User: The target is the HIT family protein from Microbulbifer sp. A4B17.

Target sequence: MASIFTQIINGDLPGNFIWRDEKVVAILTISPIKAGHCLVIPVDEINHWDDVPEELAAHLMWVAQKVAKGLKATYSPKRVGVMIAGIEVPHTHIHLIPVDELSDFDFSKQKSASSEQLAQEAEKIRQSLKELGFDEANCA

Starting minibinder: SMLLTKSLAERLKKRFSELMEKYGGNYVLAFYLLFKIMDENGIVSDEELRELKKAFVKLWNAGKYTPDEMFDKVIERFRELQ

Predicted complex (target, then binder):
């Protein structure tokens, strides 16, 4: 069975998209640690991030940087944190988290958000990204 | 695929609750894992699985249901497909 992220990318499971291009998507996590916590994900289902081909890895990080600019514009955090873990889902994904303290990287603080709240957050982030010039945010 | 007995429905509910607790209330992940279990154990046919995923996406898009309400409605849809 395809990974959860492949099924979300294909429309078989729901997701709140904030970026979509040919090779990379970004979606909000259902269980954010902080508002705006999102995942940057390759369309190709590659388990270990260190197995991602170099050009795709570079594009993943480029997208992560642009999405982070949108998160900064939306939430004004002290930082946009970046983490790759990959323990629970065997499909490469980069966590972007608006953080104000180191404990904002603690996954025990994650809490599920309603689909209405996530849809509102995704719309704000997409609008910020569009204002920054990124048509890839036209992905609702 | 299997007939959705009361016992099977109770076991699926229990499993959904366990997945919700294990994954911090991430109900999209919990539904993905539940559907994977149902598929791998022959509980659903390919058509039933497709219909249950469609039902979940619809309920999610409506934006007004708790995860438990969504689960109950997905199981109701499964019962209708029998």
């Amino acid at each position: 069975m395809a990974s959860i992220f492949t099924q979300i990318i294909n429309g078989d499971l729901p997701g709140n998209f904030i970026w979509r291009d040919e090779k990379v998507v970004a979606i909000l996590t259902i269980s954010p640690i902080k508002a705006g916590h999102c995942l940057v994900i390759p369309v190709d289902e590659i388990n270990h991030w260190d197995d991602v081909p170099e050009e795709l890895a570079a594009h993943l990080m480029w997208v992560a940087q642009k999405v982070a600019k949108g998160l900064k514009a939306t939430y004004s955090p002290k930082r946009v944190g970046v983490m790759i873990a990959g323990i629970e889902v065997p499909h490469t994904h980069i966590h972007l988290i608006p953080v104000d303290e180191l404990s904002d990287f603690d996954f025990s603080k994650q809490k599920s958000a309603s689909s209405e709240q996530l849809a509102q957050e995704a719309e704000k982030i997409r609008q910020s990204l569009k204002e920054l010039g990124f048509d890839e945010a036209n992905c609702a | 695929s299997m007939l959705l007995t009361k016992s099977l429905a109770e076991r699926l509910k229990k499993r959904f609750s366990e997945l919700m607790e294990k994954y911090g209330g991430n109900y999209v992940l919990a539904f993905y894992l539940l559907f994977k279990i149902m598929d791998e154990n022959g509980i659903v046919s390919d058509e039933e699985l497709r219909e249950l995923k469609k039902a979940f996406v619809k309920l999610w898009n409506a934006g007004k249901y708790t995860p438990d309400e969504m689960f109950d409605k997905v199981i109701e849809r499964f019962r209708e497909l029998q």

Model: The structures and binding effects that follow, however plausible, are computed rather than measured.

User: In the first trial, is binding to the target diminished in the N26D variant?

Model: No, it is predicted to be enhanced. Binder N26 lies in the loop before helix 2, resting against target I30 and making a backbone hydrogen bond to target S31. Aspartate has nearly the same shape and keeps both interactions, so the contacts do not explain the gain. N26D is carried forward.

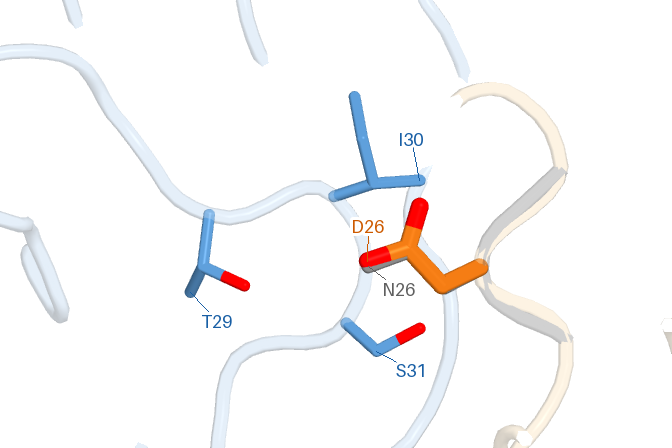
N26D beside target T29, I30 and S31, with the old side chain in gray, the new one in orange and target residues in blue. The close-ups each come from a single predicted structure, whose polar contacts are dashed; the description keeps to bonds found in a majority of the models.

User: Does K53L compromise recognition of the target?

Model: Yes, predicted recognition is severely compromised relative to the best design so far. K53, on binder helix 3, hydrogen-bonds to target Q7. Leucine's side chain cannot make that bond, and the variant has no reliably predicted position on the target, which suggests that this polar link helps locate the binder. K53 stays.

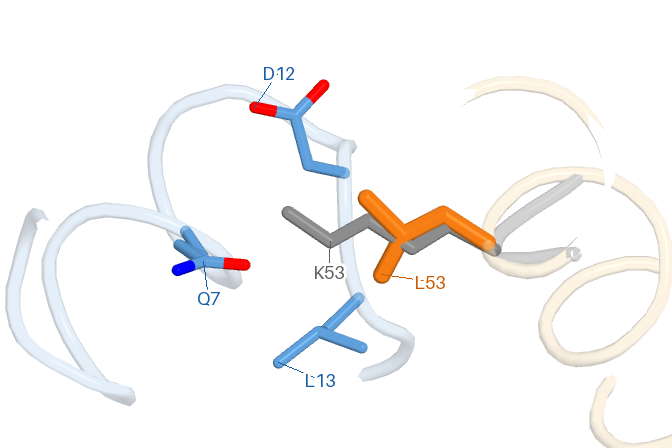
K53L, laid onto the earlier design's pose, with target Q7, D12 and L13.

User: How would you characterise the impact of F71V on the bound state?

Model: The modelled bound state is stabilised. Position 71, on binder helix 4, has no steady target contact as either phenylalanine or valine. Elsewhere, backbone hydrogen bonds appear from binder G25 to target S31 and from binder W60 to target S115. The effect is presumably indirect, with the smaller side chain perhaps letting the helices settle differently. F71V joins N26D in the best design so far.

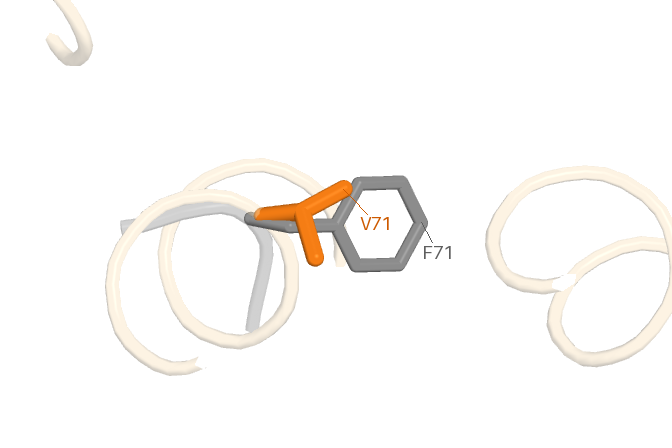
F71V, with no target residue close enough to be drawn.

User: Does F35Y make the binder bind the target better?

Model: No, it is predicted to bind much worse. F35, on binder helix 2, only grazes target M1 and L13. Tyrosine sits more firmly against L13, but binder G25 loses its backbone bond to target S31, and binder Y27 loses its hydrogen bonds to the backbone of target A113 and S115. The added hydroxyl may fit poorly in these nonpolar surroundings and shift the binder. F35 stays.

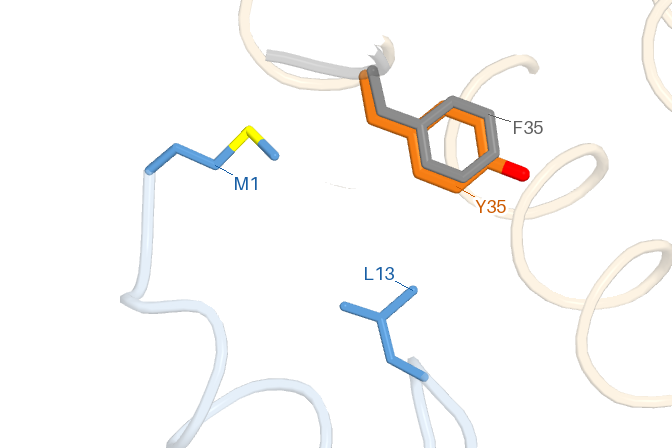
F35Y with target M1 and L13.

User: Does F35I make this a weaker binder of the target?

Model: Yes, a weaker binder in the predictions. Isoleucine brushes target M1 and no longer reaches L13. Binder F31 comes into contact with L13, but binder F56 loses it, and binder Y27 again gives up its bonds to target A113 and S115. Taken with the tyrosine result, this suggests that a plain aromatic ring at position 35 helps keep the rest of the interface aligned. F35 is retained.

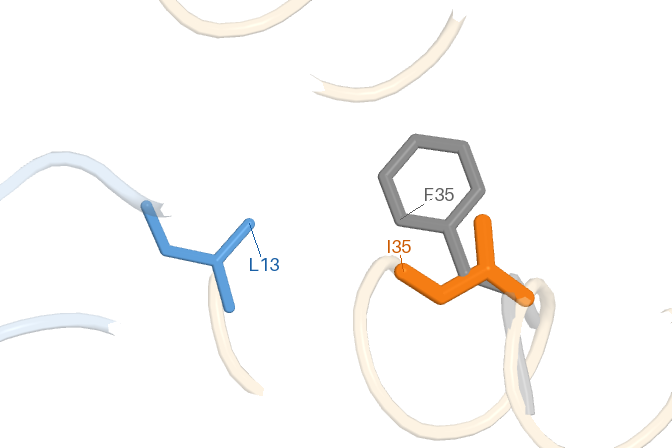
F35I with target L13.

User: Does K53D improve binding, or is it a liability?

Model: It is predicted to be a serious liability. Aspartate replaces the long, positive side chain that bonds to target Q7 with a short, negative one, and the variant's placement becomes uncertain. Since neutral leucine also fares badly, charge reversal is unlikely to be the whole reason. Both substitutions remove a hydrogen-bond donor with long reach. K53 remains.

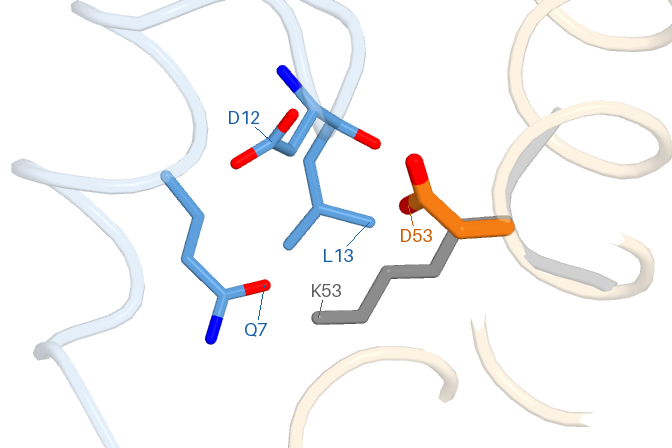
K53D, laid onto the earlier design's pose, with target Q7, D12 and L13.

User: Is binding diminished in the G63T variant?

Model: Yes, predicted binding is greatly diminished. G63, in the binder loop after helix 3, makes only glancing contact with target S115 and E116. Threonine presses against both, yet the backbone bonds from binder G25 to target S112 and from binder W60 to target S115 disappear. The branched side chain may crowd the target or disfavor a turn that glycine makes easily. G63 stays.

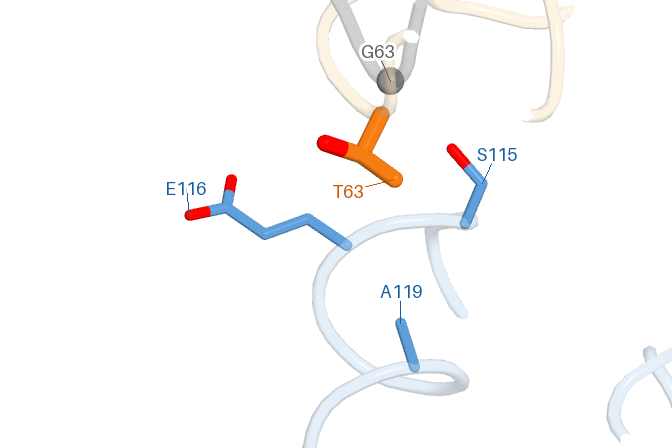
G63T with target S115, E116 and A119.

User: Does W60F compromise recognition of the target?

Model: No, predicted recognition improves. W60, on binder helix 3, lies against target P14, G15, N16 and S115, with a backbone hydrogen bond to S115. Phenylalanine gives up G15, keeps the rest and adds target I30, while binder V57 gains contact with target P14. The smaller ring seems to fit the nonpolar patch formed by P14 and I30 more closely. The best design so far now carries N26D+F71V+W60F.

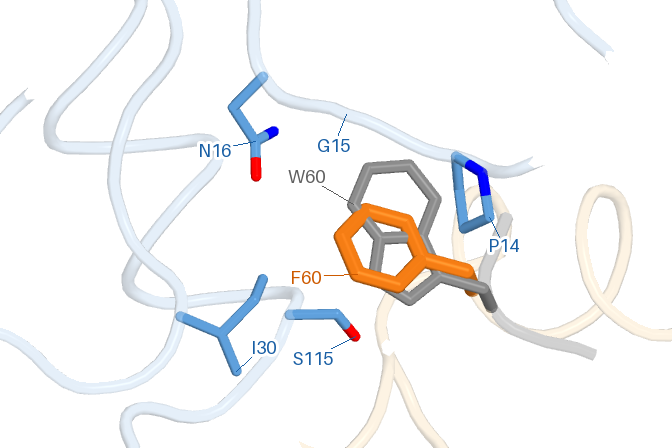
W60F with target P14, G15, N16, I30 and S115.

User: What is the impact of V28F on the bound state?

Model: The modelled bound state is strongly destabilised. V28, on binder helix 2, nestles against target P14 and I30. With phenylalanine there, no dependable arrangement of the complex emerges, so there are no new contacts to compare. The likely difficulty is a ring too large for the space valine fills. V28 stays.

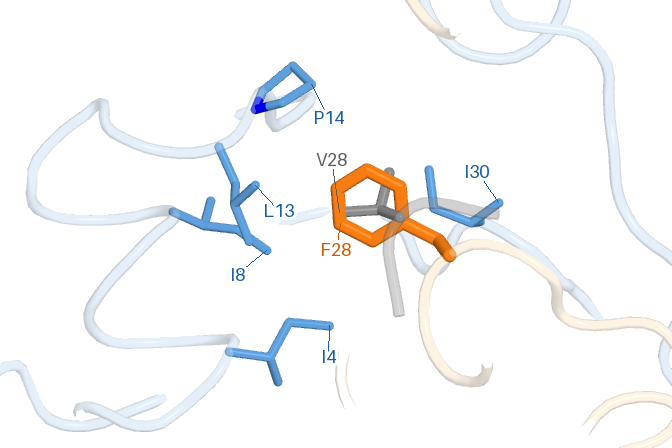
V28F with target I4, I8, L13, P14 and I30.

User: Does V28S make the binder bind better?

Model: No, it is expected to bind much worse. Serine still touches target I30 but loses P14, and binder G24 and D26 both lose their backbone bonds to target S31. A small polar group probably leaves this hydrophobic spot underfilled and loosens the preceding loop. With phenylalanine also disfavored, the position appears to need a compact nonpolar side chain, and valine is kept.

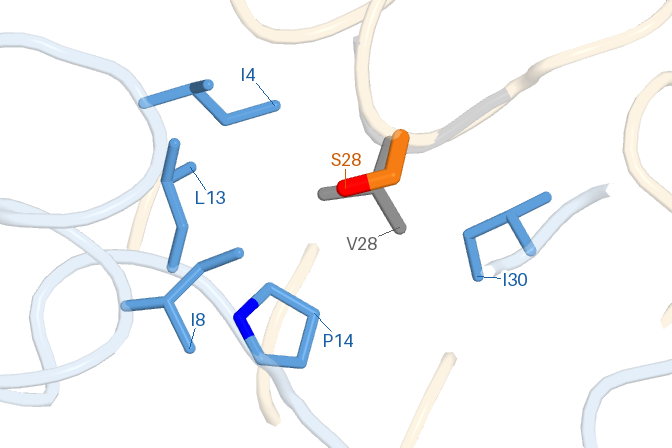
V28S with target I4, I8, L13, P14 and I30.

User: Does Y27M make it a weaker binder?

Model: Yes, a far weaker one in the model. Y27, early in binder helix 2, leans on target I30 and hydrogen-bonds to the backbone of target A113 and S115. Methionine makes no such bonds and only skims I30 and S115. Binder Y23 also parts from target E88, and binder G24 and D26 lose their bonds to target S31. Tyrosine seems to brace this whole region, and it stays.

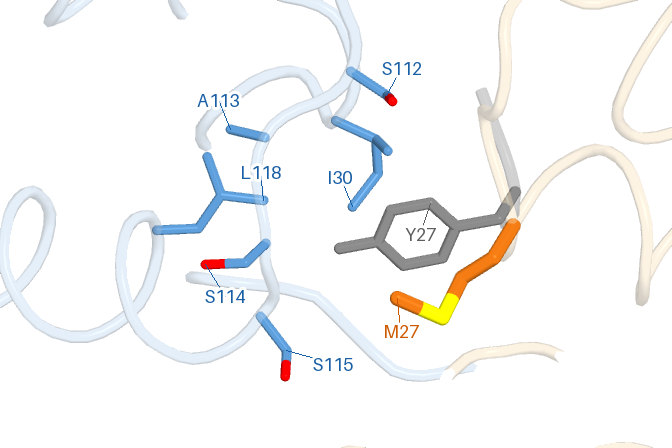
Y27M with target I30, S112, A113, S114, S115 and L118.

User: Is F56A an improvement or a liability?

Model: A major liability, according to the predictions. F56, on binder helix 3, covers target L13 and P14. Alanine leaves only a methyl group in place of that broad hydrophobic side chain, and the binder can no longer be placed with confidence. The ring probably supplies central packing against the target and may also support the binder's own fold. F56 is retained.

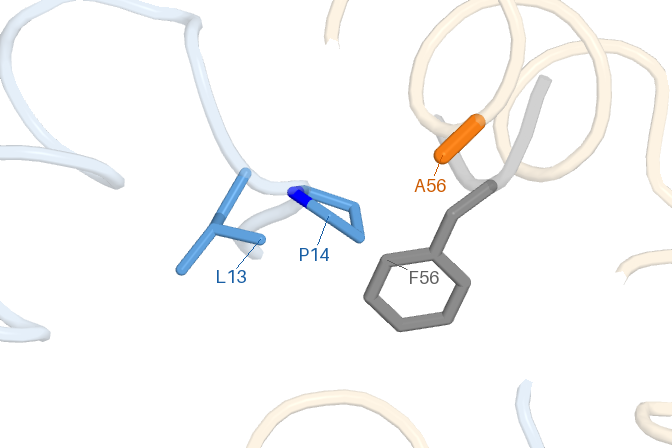
F56A with target L13 and P14.

User: With W60F and F71V now present, is binding diminished by K53L?

Model: Yes, predicted binding is sharply diminished here too. Binder K53 still hydrogen-bonds to target Q7 in the best design so far, and leucine again leaves the docking unresolved. The gains made elsewhere do not appear to make this polar contact dispensable, so K53 stays.

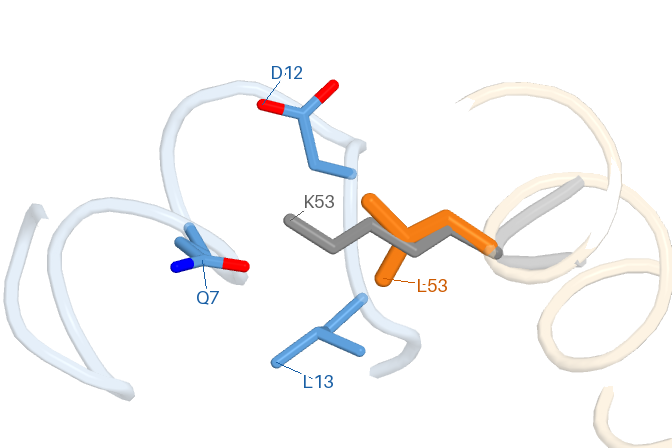
K53L, laid onto the earlier design's pose, near target Q7, D12 and L13.

User: Does D39E compromise recognition?

Model: No, predicted recognition is essentially unaffected. D39, on binder helix 2, rests against target M1, and glutamate does the same. It keeps the negative charge and adds a methylene group, for which there seems to be room beside the target's N-terminus. With no clear gain, D39 is kept.

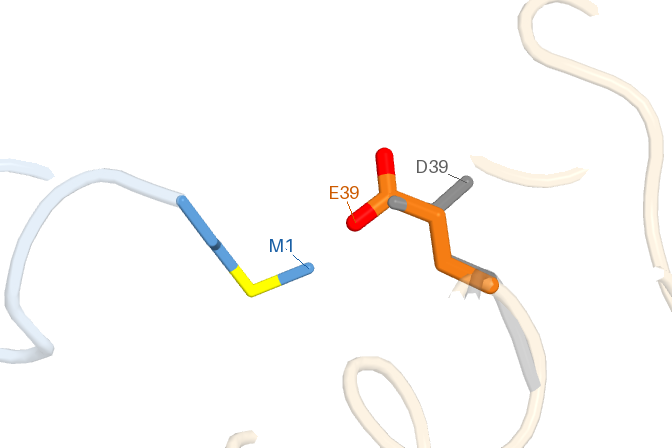
D39E with target M1.

User: How would you characterise the effect of Y27F on the bound state?

Model: The computed bound state is destabilised, though less than with methionine. Phenylalanine preserves the ring's contact with target I30, but without the hydroxyl, the bonds to the backbone of target A113 and S115 are gone. Binder F60 also loses both its packing and its backbone bond with S115. This comparison suggests that the hydroxyl itself helps hold that stretch of the target close. Y27 stays.

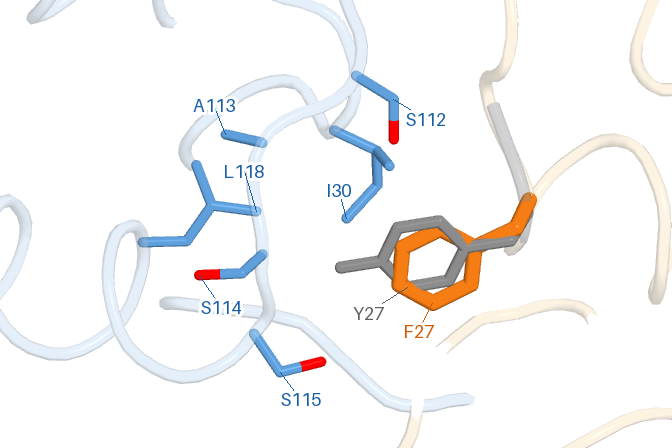
Y27F with target I30, S112, A113, S114, S115 and L118.

User: Does L29M make the binder bind better?

Model: No, predicted binding stays about the same. L29, on binder helix 2, sits against target I4, and methionine maintains that contact. Both are nonpolar and similar in volume, so hydrophobic character may matter more here than exact shape. L29 remains in the best design so far.

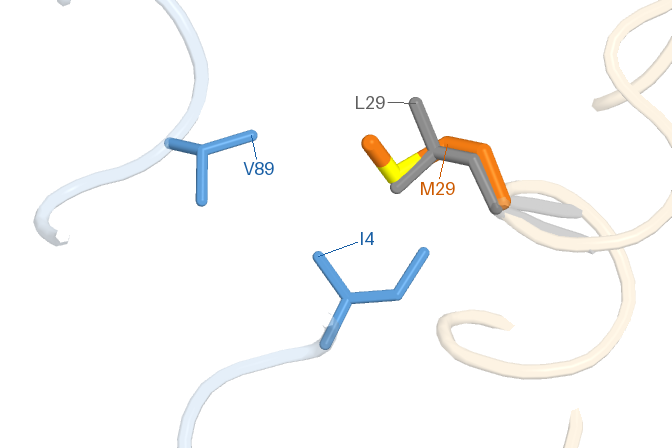
L29M with target I4 and V89.

User: Does Y27L make this a weaker binder?

Model: Yes, it is predicted to be much weaker. Leucine scarcely reaches target I30 and cannot bond to target A113 or S115. As with methionine, binder Y23 leaves target E88, and binder G24 and D26 lose their bonds to target S31. G24 gains a backbone bond to target S112, which does not compensate. Hydrophobicity alone seems insufficient at this position, and Y27 is kept.

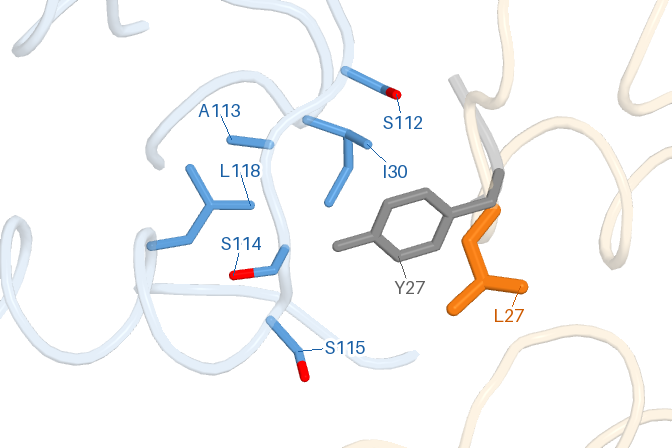
Y27L with target I30, S112, A113, S114, S115 and L118.

User: Does Y27W improve binding, or is it a liability?

Model: It is a large predicted liability. Tryptophan lies against target I30 and S115 but does not reproduce tyrosine's hydrogen bonds. Binder V28 loses target P14, and binder F60 loses its packing and backbone bond with target S115. The bulkier ring probably displaces its neighbors. Across the substitutions tried here, only tyrosine seems to combine the right ring size with a well-placed polar group, so it stays.

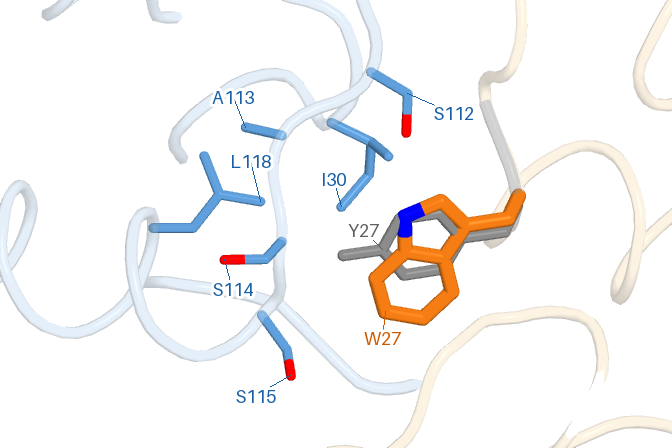
Y27W with target I30, S112, A113, S114, S115 and L118.

User: Which design is best overall, and what does this target want from a binder?

Model: The best is N26D+W60F+F71V, predicted to bind far better than the starting design, with a confidently modelled interface.

Final sequence: SMLLTKSLAERLKKRFSELMEKYGGDYVLAFYLLFKIMDENGIVSDEELRELKKAFVKLFNAGKYTPDEMVDKVIERFRELQ

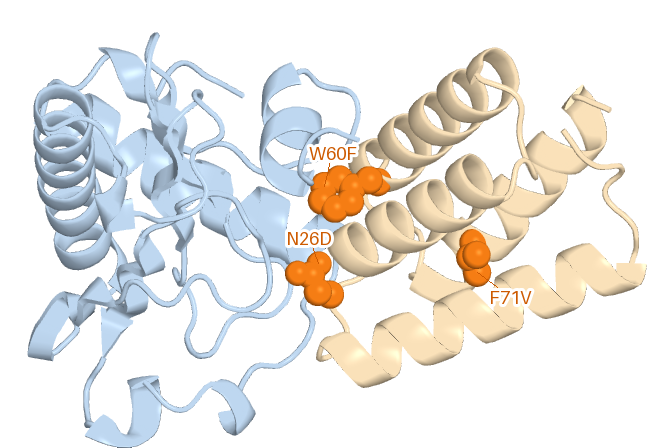
The whole final complex, with the target in pale blue, the binder in pale orange and the side chains that differ from the start as orange spheres.

The predictions favor closely fitted nonpolar side chains over target L13, P14 and I30. On the binder, that means a compact valine at 28 and phenylalanine at 35, 56 and 60. Binder Y32 also spans target M1, S3, I4, Q7 and L13 and bonds to the backbone of A2, although no trial tests it.

Around that patch, they favor precise polar links: binder Y27 to the backbone of target A113 and S115, binder K53 to target Q7, and the backbone of binder G24 and D26 to target S31. Aspartate at binder position 26 and valine at 71 are preferred for reasons the direct contacts do not reveal, while 29 and 39 tolerate the conservative substitutions tried.

The predictions argue against replacing binder Y27 or K53, making V28 bulky or polar, removing the ring from F35 or F56, adding a hydroxyl to F35, or putting threonine in place of G63. Closer contact at a single position is best avoided when it costs hydrogen bonds elsewhere in the interface.